The starting design is a 64-residue helical minibinder, modelled against a rhodanese domain-containing protein from Streblomastix strix.

Target sequence: MSTSSVSFVEPQELAQWLKTDNSGTIVIDVRDTDFTGNRIPGSRNMPANQFIENVDILIENLQQQEPKPNKIVFHCQHSKERGPNAARLFRKKSLNALPSIEVYNLHGGFHEYEQIFKDDETMLEKIF

Starting sequence: MVDLEMLDEIFEDANEEEFRDILKEYEDWYEEGYIDDEEFDKFYELFEKHYEKYLKKKKKNEWK

The predicted pose of the binder on its target:
């Protein structure tokens, strides 16, 4: 019986991970034309329509990171379709290279994250 | 609309649980109005193509 290796994480829990283990938690924002307004500080934008072409490079970069990250979190605007698909594809392609990394979807996407942290400028970064 | 290219890759080696989970997700998104009739039809065509292939492979393995 195979098991799913991709779970949801709530915005507040992600915020806690970023505060306590910033270098160990990678955040991938797959918004494309809607990558506007604000972002999660430190996140990397990898537009969904370019994700297939770039996922192998992402995996290689993470393999060479020291210390290796232990968590990677994917999100789009609402974590419907784009984010979940990117997370699944990453998990499937990374099983041999990064077998221990925990792969998550951000529950509610950037929309919910922004609603929760709208009054805390340290938790939001303006997209220039 | 976003291309279903990632799903195609995911489905190539998906297991039974993944097929069920992904179908449920897309059904929920369709019911919520996040994806429209045309988008769901495109998803379902891709899903059926891969799931039928999966079922044929599973049936062959059960008779070995």
């Amino acid at each position: 019986m195979s098991t799913s290796s991709v779970s949801f994480v709530e915005p507040q829990e992600l915020a806690q991970w970023l505060k306590t283990d910033n270098s160990g938690t990678i955040v991938i924002d797959v918004r494309d034309t809607d990558f506007t307004g604000n972002r999660i500080p430190g996140s990397r934008n990898m537009p969904a329509n370019q994700f297939i072409e770039n996922v192998d490079i992402l995996i290689e970069n993470l393999q060479q990171q020291e210390p290796k990250p232990n968590k990677i979190v994917f999100h789009c605007q609402h974590s419907k379709e784009r984010g979940p698909n990117a997370a699944r594809l990453f998990r499937k392609k990374s099983l041999n290279a990064l077998p221990s990394i925990e792969v998550y979807n951000l529950h509610g996407g950037f929309h919910e994250y922004e609603q929760i942290f709208k009054d805390d400028e340290t938790m939001l970064e303006k997209i220039f | 609309m976003v291309d279903l290219e990632m799903l195609d890759e995911i489905f190539e080696d998906a297991n039974e649980e993944e097929f069920r989970d992904i179908l449920k997700e897309y059904e929920d998104w369709y019911e919520e109005g996040y994806i429209d009739d045309e988008e769901f039809d495109k998803f379902y065509e891709l899903f059926e193509k891969h799931y039928e292939k999966y079922l044929k492979k599973k049936k062959k393995n059960e008779w070995k």

The binder lays its first two helices against the target. Helix 1 rests Met6 on the target's Phe51, Ile52, Asn85 and Ala86, with Ile10 alongside. From helix 2, Glu18 and Glu25 form salt bridges with the target's Lys92 and Arg88, while Tyr26 and Trp29 lie near its Glu81. Every structure here, and every gain, loss or tie, is computed rather than measured.

The first mutant carries Glu17Leu, at a helix 2 position that only grazes the target's Ser2. Introduced into this binder, the swap is predicted to be neutral for binding. Leucine makes the same faint contact, so the position seems too peripheral for its charge to matter.

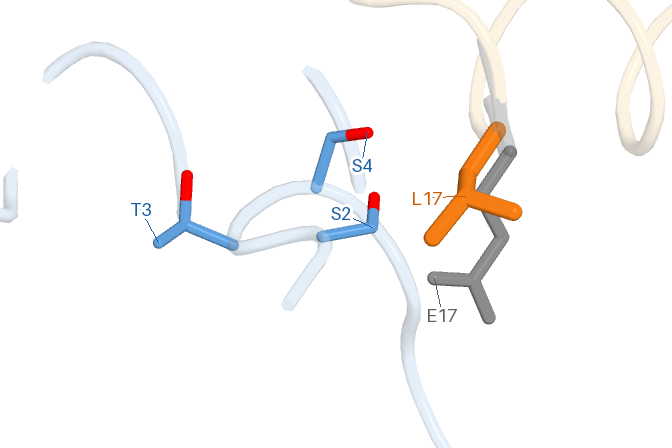
Glu17Leu near the target's Ser2, Thr3 and Ser4, with the old side chain gray, the new one orange and target residues blue. These views use one predicted model apiece and draw its polar contacts as dashes; the text counts only contacts that most of the models share.

Met6Arg and Glu9Asp alter helix 1, where Met6 fills the patch around the target's Phe51 and Ile52, and Glu9 leans on its Leu89. With both in place, the binder is predicted to underperform the running best by a wide margin. No reliable pose emerges. Burying a charge in a largely nonpolar patch is a likely cause, though this mutant cannot separate the swaps.

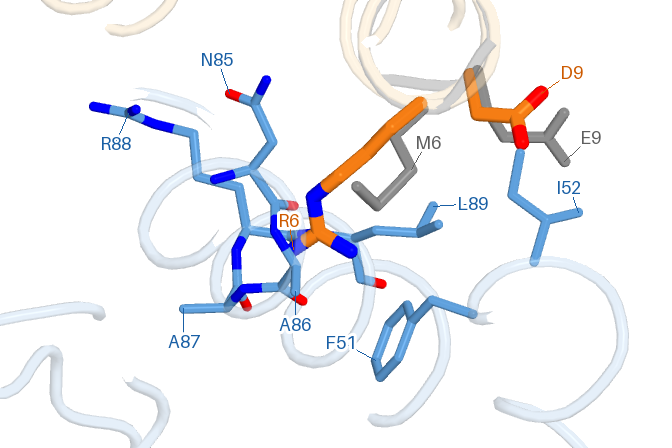
Met6Arg and Glu9Asp overlaid on the earlier pose, with the target's Phe51, Ile52, Asn85 and Leu89.

Asp13Gly and Ile35Val change two loop residues: Asp13 pairs with the target's Lys92, and Ile35 has no lasting contact. The prediction places this mutant level with the running best. Gly13 and Val35 only brush the target, and some packing by the binder's Met6 and Leu7 drops away. The Asp13 salt bridge appears dispensable.

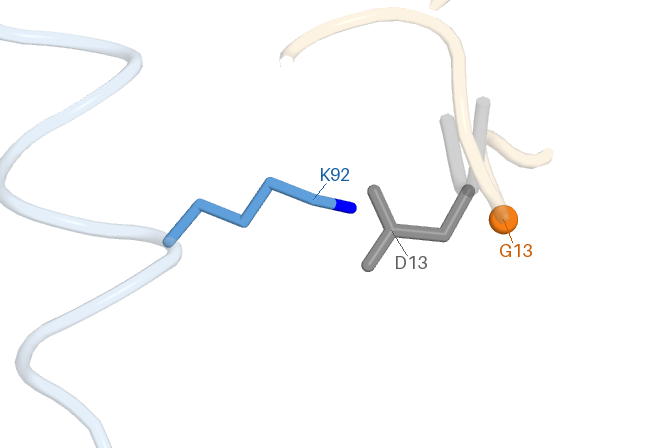
Asp13Gly beside the target's Lys92.

Tyr26His replaces a helix 2 ring that lies against the target's Glu81 and hydrogen bonds to both Glu81 and Asn85. This mutant's predicted binding underperforms the running best. Histidine keeps the Glu81 contacts but loses the bond to Asn85, probably because it lacks the reach of tyrosine's hydroxyl.

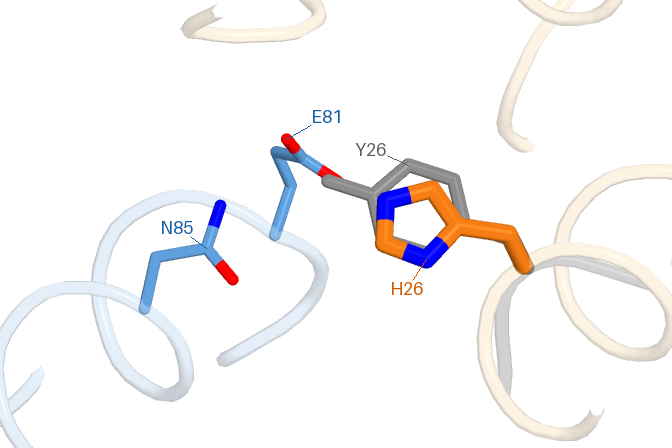
Tyr26His with the target's Glu81 and Asn85.

Glu5Arg reverses the charge of a helix 1 residue resting on the target's Ile52. The swap is a predicted improvement for binding, and this mutant becomes the running best. Arginine stays on Ile52, adding a salt bridge to the target's Glu53 and a hydrogen bond to its Asn49 backbone. Either these bonds or the removal of an acid near Glu53 could explain the gain.

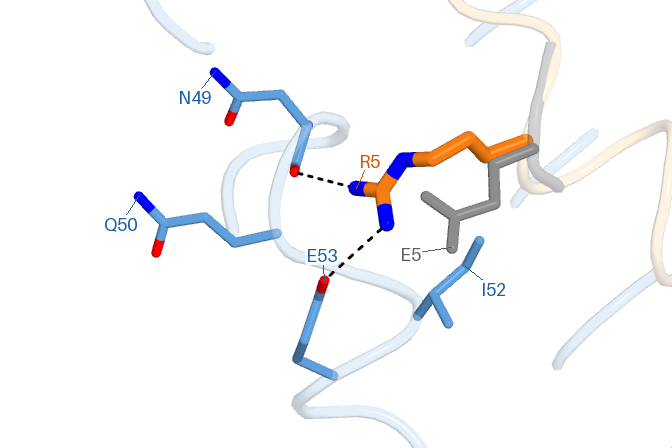
Glu5Arg with the target's Asn49, Ile52 and Glu53.

Arg5His replaces that arginine, with its contacts to the target's Asn49, Ile52 and Glu53. With histidine in place, the binder is expected to match the running best, which keeps Arg5. His5 makes only glancing contacts, while the binder's Lys42 gains a salt bridge to the target's Glu81. The tie suggests that losing Glu5 matters more than arginine's particular bonds.

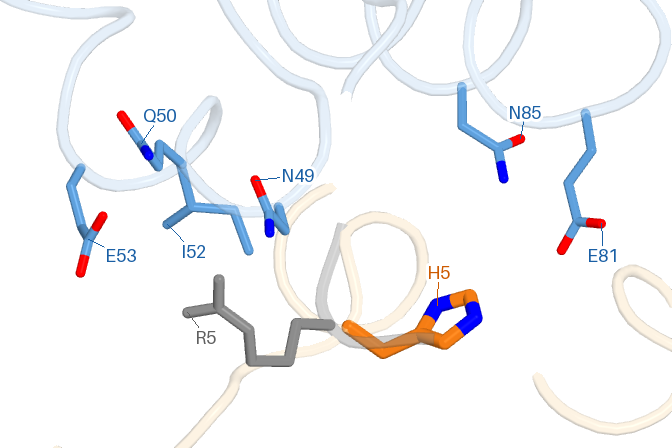
Arg5His with the target's Asn49, Ile52 and Glu53.

Met6Lys and Glu9Arg put positive charges at the methionine in the target's Phe51 patch and the glutamate on its Leu89. Modelling places the pair far below the running best, with no dependable pose. Lysine may suit the nonpolar patch poorly, and Arg9 could also be repelled by the target's nearby Lys93.

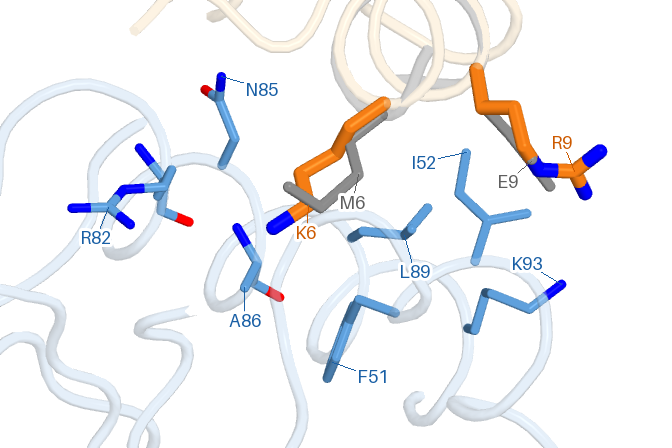
Met6Lys and Glu9Arg overlaid on the earlier pose, with the target's Phe51, Ile52, Leu89 and Lys93.

Leu7Lys and Ile10Val change two helix 1 residues touching the target's Asn85, with Ile10 also covering its Arg88, Leu89 and Lys92. This mutant's predicted binding falls far short of the running best. Lys7 still meets Asn85, but the smaller Val10 does not, and the binder's Asp3 ends up near the target's like-charged Glu81. Thinner hydrophobic packing may be responsible, though neither swap is tested alone.

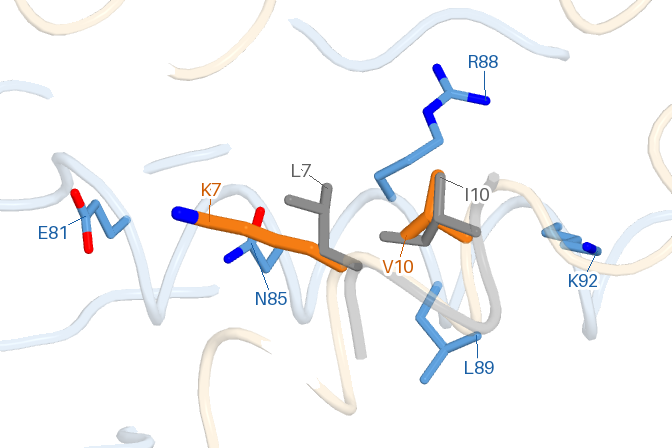
Leu7Lys and Ile10Val with the target's Asn85, Arg88, Leu89 and Lys92.

Asp13Pro and Glu25Arg replace a loop residue whose contact is now a backbone hydrogen bond with the target's Lys92, and the acid paired with its Arg88. Together they are a large predicted setback for binding, and the pose becomes uncertain. Arg25 would set like charges face to face, while proline could distort the loop.

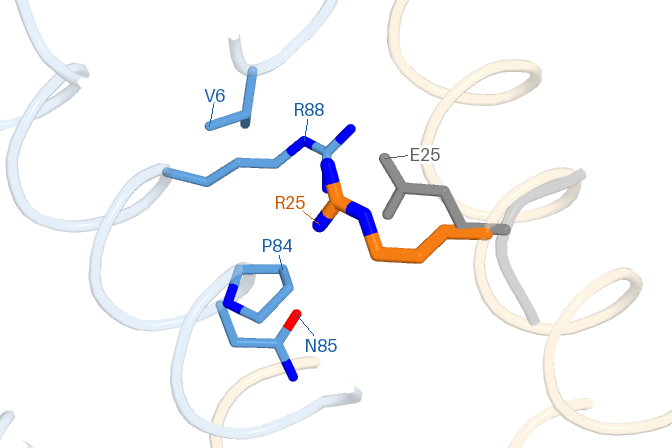
Glu25Arg overlaid on the earlier pose, with the target's Val6, Pro84, Asn85 and Arg88.

Ile22Val and Tyr34Phe trim a helix 2 residue lying on the target's Arg88 and a loop residue on its Lys80. With these in place, the binder is predicted to match the running best. Val22 hardly reaches Arg88, and Phe34 settles on the target's Phe8 and His107. The new aromatic packing may offset what is lost.

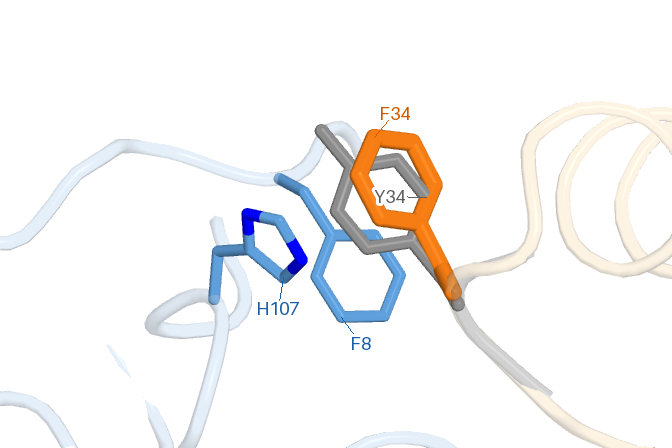
Tyr34Phe with the target's Phe8 and His107, the old binder overlaid on the new pose.

Met6Trp and Ile22Glu enlarge the residue in the target's Phe51 patch and charge the one on its Arg88. The computed ranking puts this mutant far below the running best. Trp6 keeps methionine's partners and adds the target's Ala48, while Glu22 pairs with its Arg88 and Arg91. These contacts do not explain the drop, but a bulky ring may crowd helix 1, whose Arg5 and Ile10 each lose a contact.

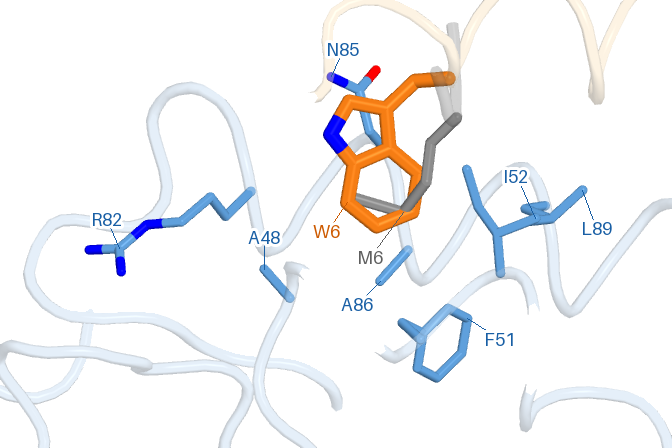
Met6Trp with the target's Ala48, Phe51, Ile52, Asn85 and Leu89.

Arg5Ala and Glu9Asp shorten the arginine bridging to the target's Glu53 and the glutamate on its Leu89. This mutant's predicted binding parallels the running best, which stays unchanged. Ala5 just skims the target's Ile52, while Asp9 lies on Ile52 and Leu89 and pairs with Lys93. Asp9 may be compensating, but arginine again looks optional. Since Asp9 is tolerated here, Met6Arg is the likelier cause of the earlier drop.

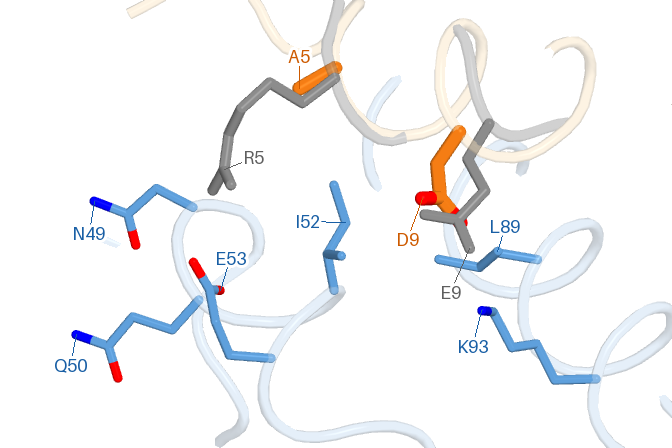
Arg5Ala and Glu9Asp with the target's Ile52, Glu53, Leu89 and Lys93.

Glu18Gln and Ile35Phe neutralize a helix 2 partner of the target's Lys92 and enlarge a loop residue grazing its Lys80 and Glu81. Introduced into this binder, they are a large predicted setback. Gln18 has no stable contact, and Phe35 lies against the target's Lys80 and Pro84. The lost salt bridge and the added bulk are both plausible causes.

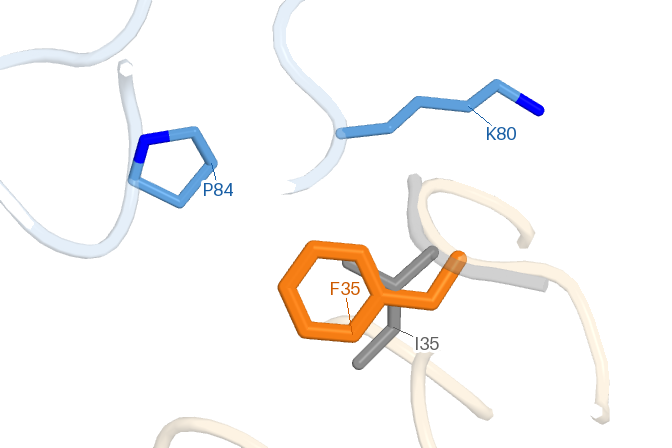
Ile35Phe with the target's Lys80 and Pro84, the old binder overlaid on the new pose.

Asp21Glu and Glu25Asp exchange the lengths of two helix 2 acids. Asp21 brushes the target's Ser4, Ser5 and Arg88, and Glu25 pairs with Arg88. With both in place, the binder is predicted to outperform the running best, and they are carried forward. Glu21 hydrogen bonds to Ser4, while Asp25 keeps the salt bridge, nestles against the target's Ser5 and Val6, and bonds to the Val6 backbone. The pair seems to secure the target's N-terminal segment.

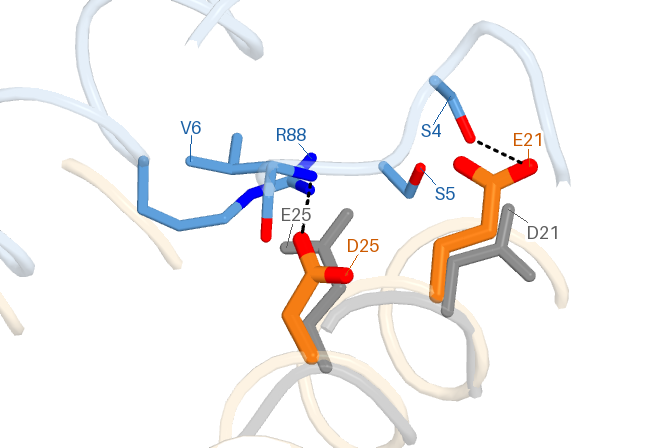
Asp21Glu and Glu25Asp with the target's Ser4, Ser5, Val6 and Arg88, the old binder overlaid on the new pose.

Tyr34Arg and Ile35Thr alter the binder loop. In the running best, Tyr34 now lies on the target's Phe8 and His107, and both residues contact its Lys80. The prediction places this mutant far below the running best. Arg34 only grazes the target's His78 and Lys80, and Thr35 makes no lasting contact. Lost nonpolar packing and a positive charge near Lys80 probably both hurt.

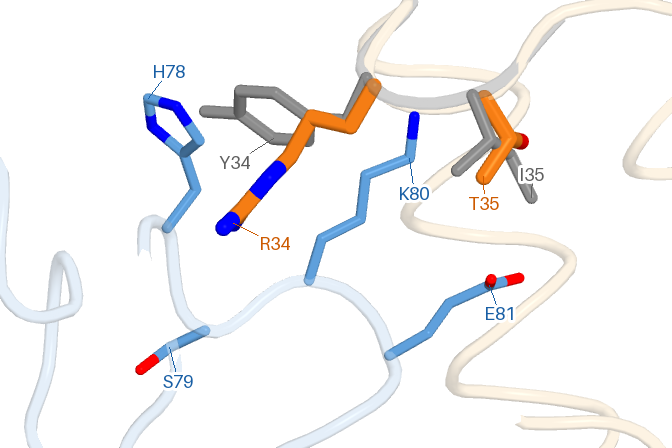
Tyr34Arg and Ile35Thr with the target's His78, Lys80 and Glu81, the old binder overlaid on the new pose.

Asp25Val and Trp29Leu replace two helix 2 residues bonded to the target's Val6 backbone. Asp25 also pairs with its Arg88, and Trp29 covers its Val6, Phe8 and Pro84. This mutant's predicted binding greatly underperforms the running best. The pose shifts, leaving Val25 almost out of contact and Leu29 on the target's Lys80 and Glu81. Neither side chain can hydrogen bond, which likely releases the N-terminal segment.

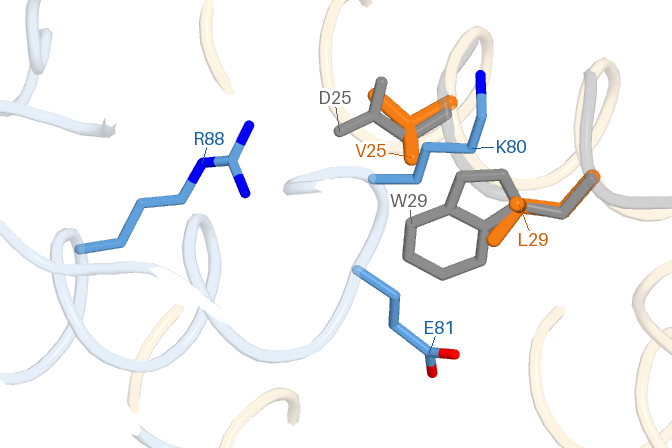
Asp25Val and Trp29Leu with the target's Lys80, Glu81 and Arg88, the old binder overlaid on the new pose.

Asp3Glu and Ile22Val lengthen a helix 1 acid with no regular contact and shorten the residue on the target's Arg88. Together they are a predicted improvement for binding, and both are kept. Glu3 lies against the target's Glu81 and Arg82 and makes a backbone hydrogen bond with its Asn85. Val22 stays on Arg88, the binder's Val2 gains the target's Ala48, and Glu21 loses its bond to the target's Ser4. Extra packing may outweigh the like charges of Glu3 and Glu81, though neither swap is isolated.

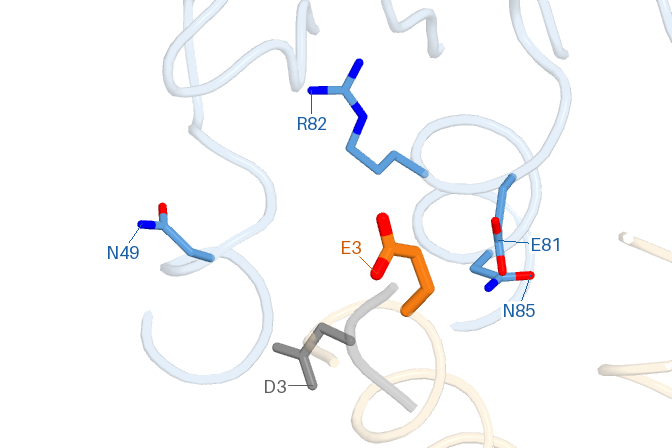
Asp3Glu with the target's Asn49, Glu81, Arg82 and Asn85.

This mutant is the overall best, combining Asp3Glu, Glu5Arg, Asp21Glu, Ile22Val and Glu25Asp. Its modelled interface is confident, and it is predicted to bind far better than the starting design.

Final sequence: MVELRMLDEIFEDANEEEFREVLKDYEDWYEEGYIDDEEFDKFYELFEKHYEKYLKKKKKNEWK

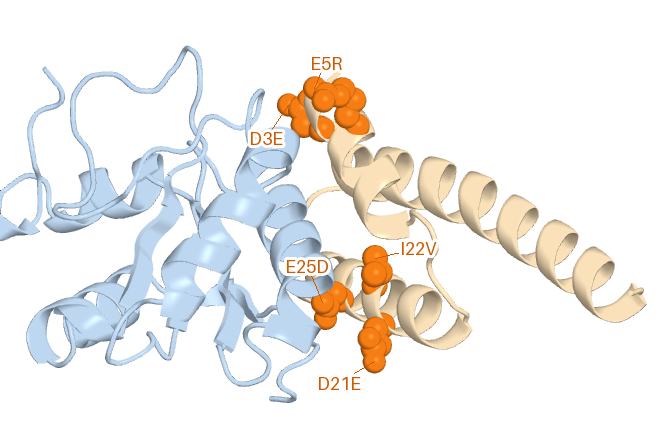
The final complex, with the target pale blue, the binder pale orange and side chains that differ from the start as orange spheres.

Against this target, the predictions favor a nonpolar face on helix 1: a flexible methionine at binder position 6 for the target's Phe51 and Ile52 patch, supported by Leu7 and Ile10. They favor avoiding an acid at position 5, near the target's Glu53, and tolerate arginine or histidine there. On helix 2, they favor tyrosine at 26 to reach the target's Asn85, a short acid at 25 for its Arg88 and Val6 backbone, and tryptophan at 29 over its Val6, Phe8 and Pro84. An aromatic ring at 34 suits the target's Phe8 and His107, and isoleucine or valine suits 22 and 35.

The predictions disfavor charge or bulk at binder position 6, positive charges facing the target's Arg88 or Lys80, and perhaps removing the acid at 18. These cautions come from paired swaps, so blame for any single residue remains an inference.